The target is an L,D-transpeptidase from Actinomycetes, possibly just one domain of it, and belongs to a family known for cross-linking cell-wall peptidoglycan. The site combines strand residues, including a histidine, a leucine and an arginine, with neighbouring loops that supply a proline, a glycine and an isoleucine.

Target sequence: MTQAELARCPAESVACVDLAAHTAWLQRDGEVLTGPVEMLPGADTFKRPPGPDSSATPTGSFHVLRKDKDGYSTEFHEPMNHAVYFAPGGIAFHEGSLTTSSNGCIHLSAADATTFFDTLRIGDGVTVF

Starting minibinder: QNSEEDEEKAIQELIAIYEFVKKGIMSMEEFEIQGEEILKAYPSEKARKLYEKLKKELEKLLQ

Structure prediction before any mutation:
Amino acid sequence: MTQAELARCPAESVACVDLAAHTAWLQRDGEVLTGPVEMLPGADTFKRPPGPDSSATPTGSFHVLRKDKDGYSTEFHEPMNHAVYFAPGGIAFHEGSLTTSSNGCIHLSAADATTFFDTLRIGDGVTVF
Amino acid sequence: QNSEEDEEKAIQELIAIYEFVKKGIMSMEEFEIQGEEILKAYPSEKARKLYEKLKKELEKLLQ
């Protein structure tokens, strides 16, 4: 991970997502604690501009809104284990395929989703760029 | 069916951002932006009423 990439995530954010690199990491006061790890964002992430029903993962500054260890998507009939929701519309980090795109959520491996779930707390900053 | 789940999600997320403003980690401007985005994502008359009540409470607290 480059210094330029690190600088794009503010020190006050706890989770950072680099959409172009397909990586995410956890930090405390700007110091990397975990990662970078592989992630897969929503299917429409690099299409411009996303429409109102887009599967794009949103960019910006967010805060963890809610967590659900045994989450489930009724819309897509699939588990969302170790879900950490950070953007309106059900956008979360969760355990999922790293080869089949999501509908806007950030897929992590089972191990990494567990680490993110155990580390992130409600109110923690999340930056997606 | 999905409207009840949507209502619960909207309520939970609205309460979260309300607390963020009270704790000083979210501005009132951010609250209004995210509150409207939550209600767009999870439409519910009950959640909208809660949002307007919480907004009014925050306006009083921040006077």

Every structure and outcome here is a prediction, with no measured affinity behind it.

The binder uses two helices. On the first, Lys9, Gln12 and Glu13 gather around the target's Arg66, Glu13 and Ala16 rest on its Leu65, and Phe20 covers its His63, Ile122 and Gly123. On the second, Glu37 and Ile38 meet the target's Pro88. Just beyond, the binder's Tyr42 hydrogen-bonds to Arg66 and the Gly90 backbone. This design is the first baseline, and all mutations are in the binder.

When Ile17 to His and Ala41 to Arg are applied together, binding should weaken sharply. Ile17 in the first helix grazes the target's Leu65, and Ala41 in the second grazes Gly89, but the mutant cannot be placed reliably. A polar ring beside leucine or a long cation against the loop could be responsible.

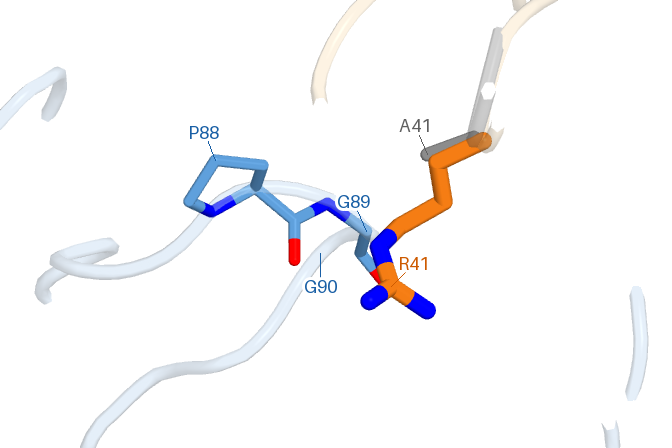
Ala41 to Arg, overlaid on the earlier pose near Pro88, Gly89 and Gly90, with the old side chain gray, the new one orange and target residues blue. In every panel, a dashed line is a polar contact in that particular model; only those that persist from model to model count as bonds in the text.

Introduced into the second helix, Gln34 to Ile is predicted to impair binding severely. The glutamine lightly touches the target's Ser61, Leu65 and Pro88, and with isoleucine the binding mode becomes uncertain. Such slight contacts do not explain the loss.

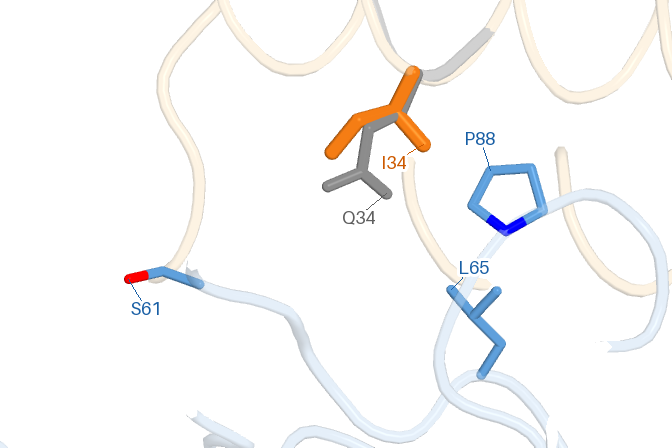
Gln34 to Ile, overlaid on the earlier pose near Ser61, Leu65 and Pro88.

Ile33 to Arg gives a better predicted binder. Neither side chain keeps in contact with the target, so any effect is presumably indirect: arginine may suit an exposed position on this glutamate-rich second helix. The mutant becomes the baseline.

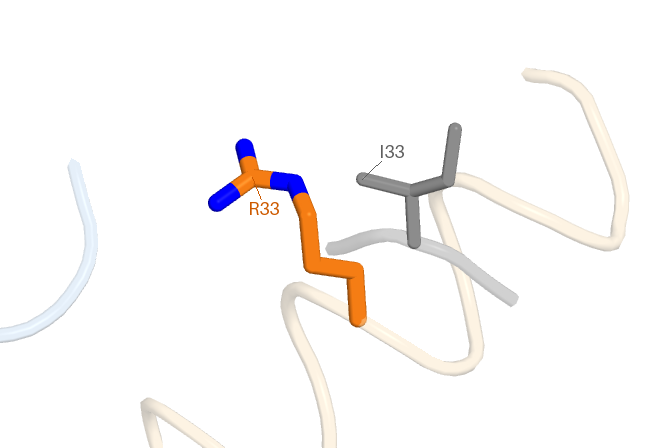
Ile33 to Arg, with no target residue close enough to draw.

For modelled binding, Gln34 to Glu is very harmful. Both side chains lie against the target's Pro88 and are nearly the same shape, so I suspect the cost of putting a charge against a nonpolar ring.

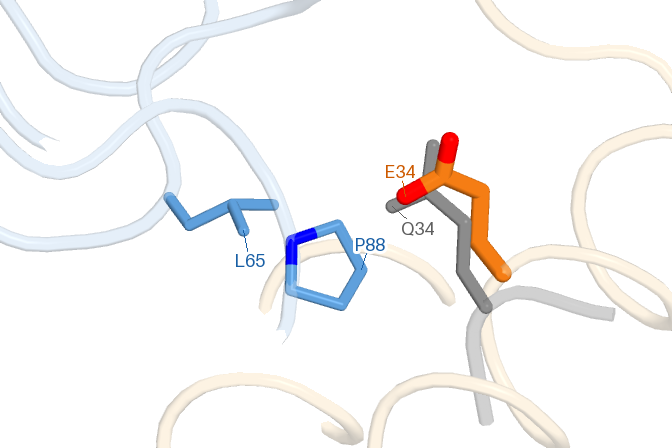
Gln34 to Glu beside Leu65 and Pro88.

In the Ile38 to Phe mutant, predicted recognition is far poorer than in the baseline. Phenylalanine keeps the contact with Pro88 and reaches Leu65, while the binder's Ile25 backbone gains a hydrogen bond to the target's His63. The added contacts do not account for the result, though the ring may fit awkwardly between the proteins.

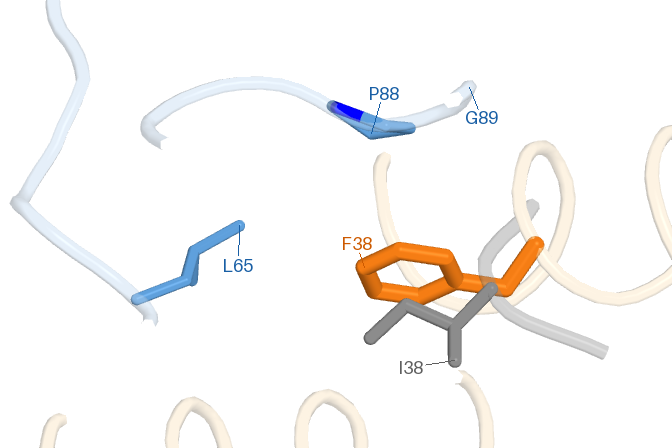
Ile38 to Phe near Leu65, Pro88 and Gly89.

If Ile17 becomes Gln, binding is likely to be much poorer. Glutamine makes fuller contact with the target's Leu65, but offers an amide to a side chain that cannot hydrogen-bond. As in the earlier histidine mutant, losing a hydrophobic residue here may be the problem.

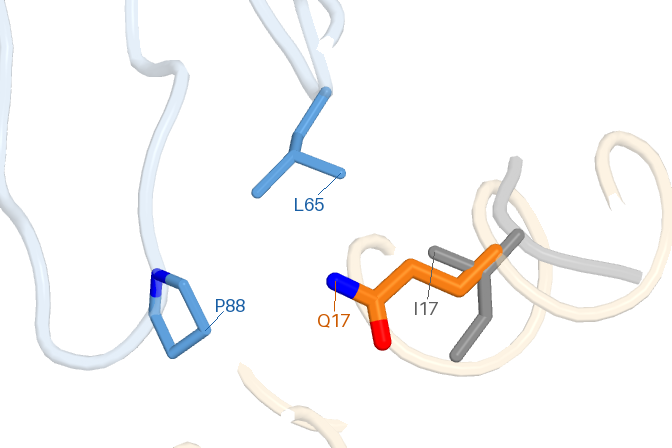
Ile17 to Gln beside Leu65 and Pro88.

With Glu13 to Gln and Ile38 to Val, binding should fall steeply. Glu13 lies across the target's Leu65 and forms a salt bridge with Arg66, while Ile38 meets Pro88. The mutant, which has no dependable placement, gives up both that charge and a methyl group, and I cannot separate the effects.

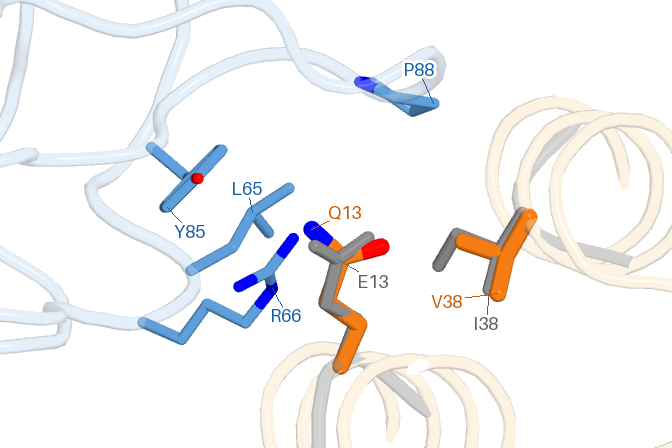
Glu13 to Gln and Ile38 to Val, overlaid on the earlier pose near Leu65, Arg66, Tyr85 and Pro88.

Introduced together, Phe20 to Met and Ala41 to Ser improve predicted binding. Methionine keeps the contacts with the target's His63 and Gly123 but lets go of Ile122. Serine turns a glancing touch on Gly89 into a hydrogen bond with its backbone. A flexible chain may settle more easily, and a small hydroxyl suits an accessible backbone, but neither mutation can claim the gain alone. Both join Arg33 in the baseline.

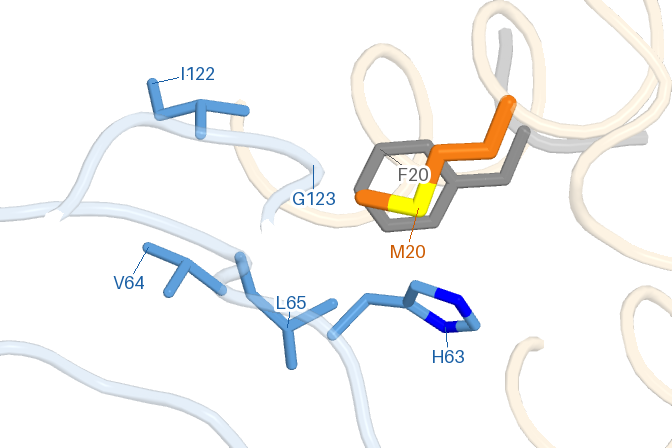
Phe20 to Met among His63, Val64, Leu65, Ile122 and Gly123.

Glu13 to Leu makes a much worse predicted binder. Leucine might suit the target's Leu65, but it cannot pair with Arg66, and the model finds no convincing arrangement for the complex. This single change suggests that the salt bridge matters.

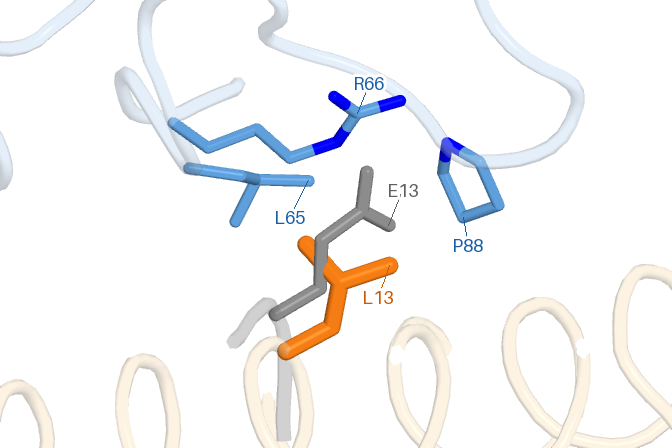
Glu13 to Leu near Leu65, Arg66 and Pro88.

For computed binding, Glu5 to Lys combined with Ile38 to Val is harmful. The faint touch from position 5, early in the first helix, to the target's Thr74 disappears, and valine no longer holds steady contact with Pro88. Valine may simply be too short, although the charge reversal could also contribute.

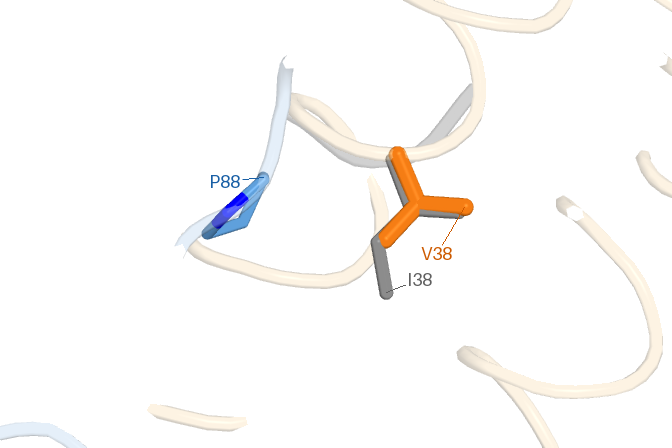
Ile38 to Val beside Pro88.

With Gln34 to Ile in the present background, predicted recognition improves over the baseline. Glutamine brushes the target's Leu65 and Pro88, isoleucine only Pro88, so the contacts offer little explanation. The same mutation fared very badly before Arg33, Met20 and Ser41 arrived. Perhaps a nonpolar residue at 34 helps only once the neighbouring Ile33 is gone, but that is a guess. Ile34 is carried forward.

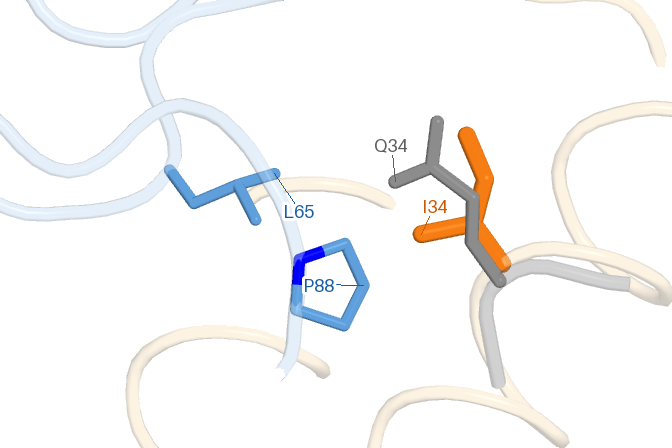
Gln34 to Ile beside Leu65 and Pro88.

If Glu13 becomes Arg, binding is likely to be far poorer. In place of the salt bridge, a positive charge would face the target's Arg66, and no reliable complex emerges. Glutamine, leucine and arginine all lack the carboxylate, the simplest explanation for these mutants' shared fate.

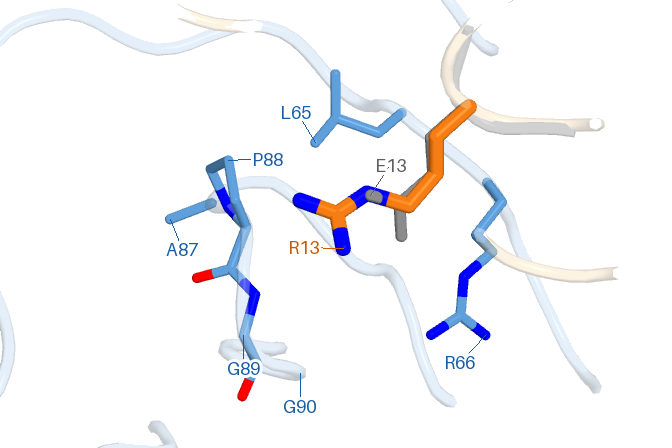
Glu13 to Arg, overlaid on the earlier pose near Leu65, Arg66 and the stretch from Ala87 to Gly90.

When Glu5 to Asp and Glu37 to Ala are applied, binding should stay about the same. Position 5 loses its light touch on Thr74, while alanine still meets Pro88, suggesting that the carboxylate at 37 is dispensable. Elsewhere, the binder's Gln12 settles against the target's Arg66, and Lys9 no longer holds its like charge close by. The baseline stands.

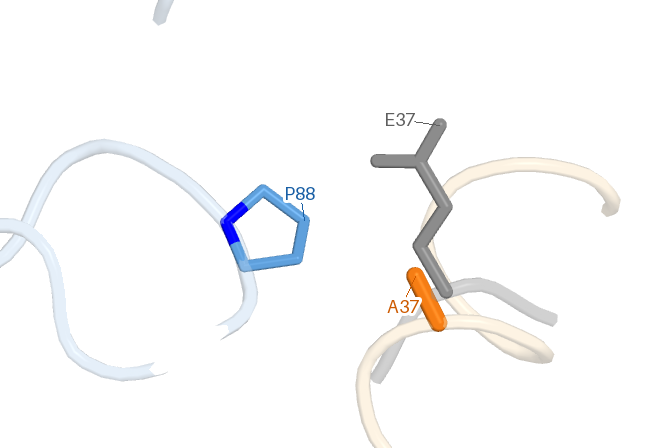
Glu37 to Ala beside Pro88.

In this binder, Ser41 to Asn has little predicted effect. Asparagine rests against the target's Gly89 without serine's backbone hydrogen bond, so that bond seems replaceable and may not explain the earlier gain. Serine stays.

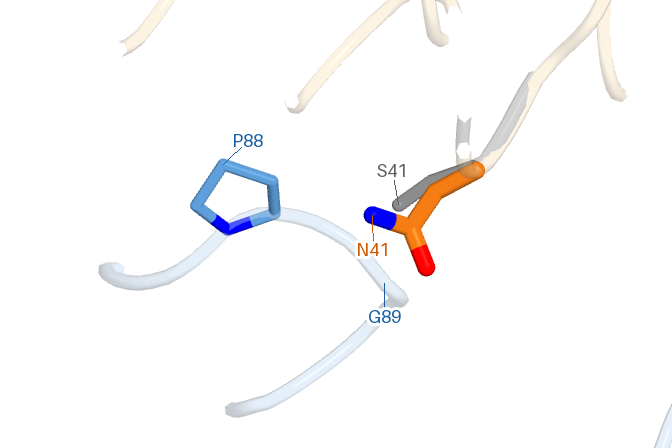
Ser41 to Asn beside Pro88 and Gly89.

Glu37 to Asp brings no real change in predicted binding. The shorter acid still lies against the target's Pro88, as alanine did, so the contact probably needs only the base of the side chain. Glutamate is retained.

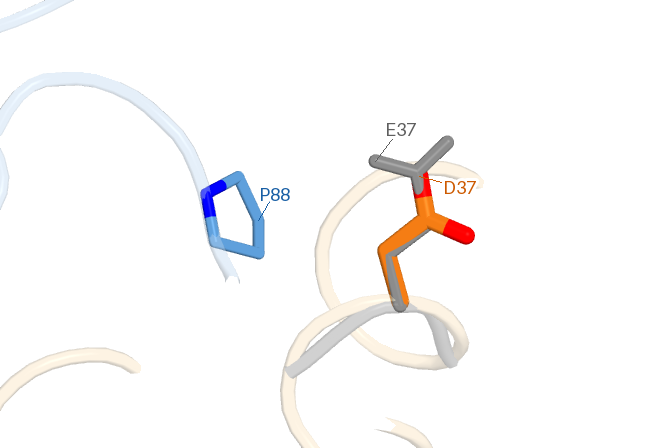
Glu37 to Asp beside Pro88.

For modelled binding, Gln12 to Phe is inconsequential. Glutamine skims the target's Leu65 and Arg66, whereas the ring sits against Arg66 and Ile122. Aromatic rings can suit both partners, but the extra contact brings no evident advantage, and the mutation is not kept.

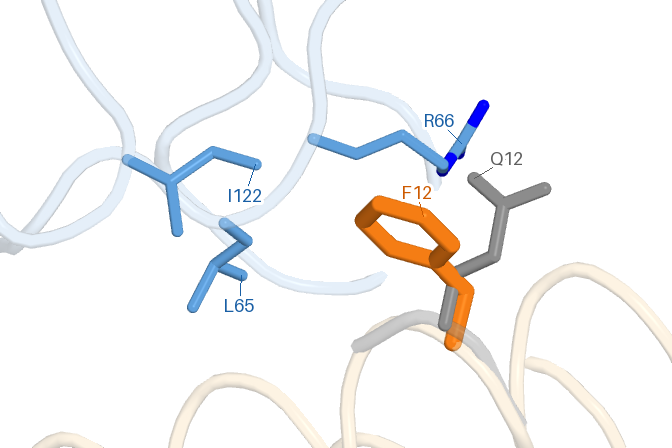
Gln12 to Phe near Leu65, Arg66 and Ile122.

In the Ile38 to Lys mutant, predicted recognition is far poorer than in the baseline. Lysine loses steady contact with Pro88 and the binder shifts, breaking the hydrogen bonds from its Ser41 to the Gly89 backbone and from its Tyr42 to Arg66 and the Gly90 backbone. I infer that isoleucine's nonpolar fit helps hold those groups in position.

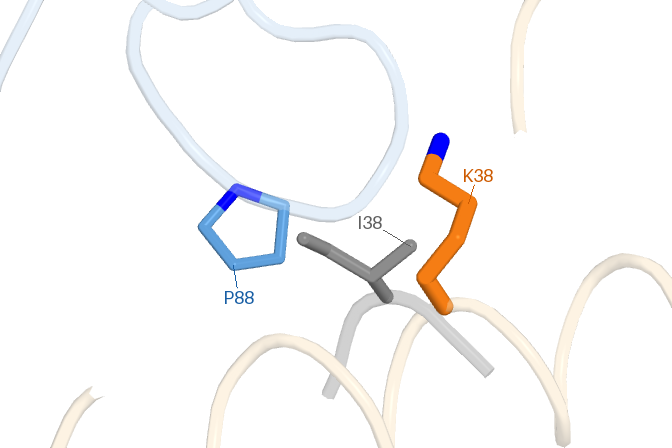
Ile38 to Lys beside Pro88.

The best design carries Phe20 to Met, Ile33 to Arg, Gln34 to Ile and Ala41 to Ser. It is predicted to bind far better than the starting one, with a confidently modelled interface.

Final sequence: QNSEEDEEKAIQELIAIYEMVKKGIMSMEEFERIGEEILKSYPSEKARKLYEKLKKELEKLLQ

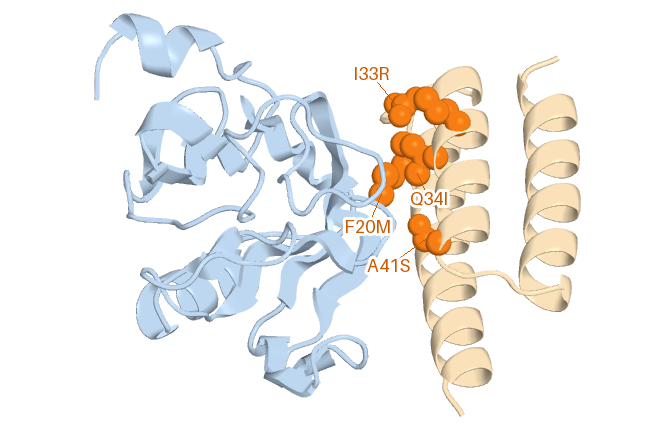
The final complex, with the target pale blue, the binder pale orange and side chains that differ from the start as orange spheres.

The predictions favor a binder with glutamate at 13, paired with the target's Arg66, and isoleucine at 38, against Pro88. Ala16 and Ile17 give Leu65 nonpolar company, Met20 and Ile25 cover His63, and Tyr42, never varied, supplies hydrogen bonds to Arg66 and Gly90. Position 41 accepts a compact polar residue, and position 33 prefers arginine to isoleucine. Isoleucine is favored at 34 only in the later background, while 12 and 37 tolerate the changes tried. The predictions argue against removing the acid at 13, making 17 polar, putting an acid at 34, or placing an aromatic, a charged or probably a shorter side chain at 38.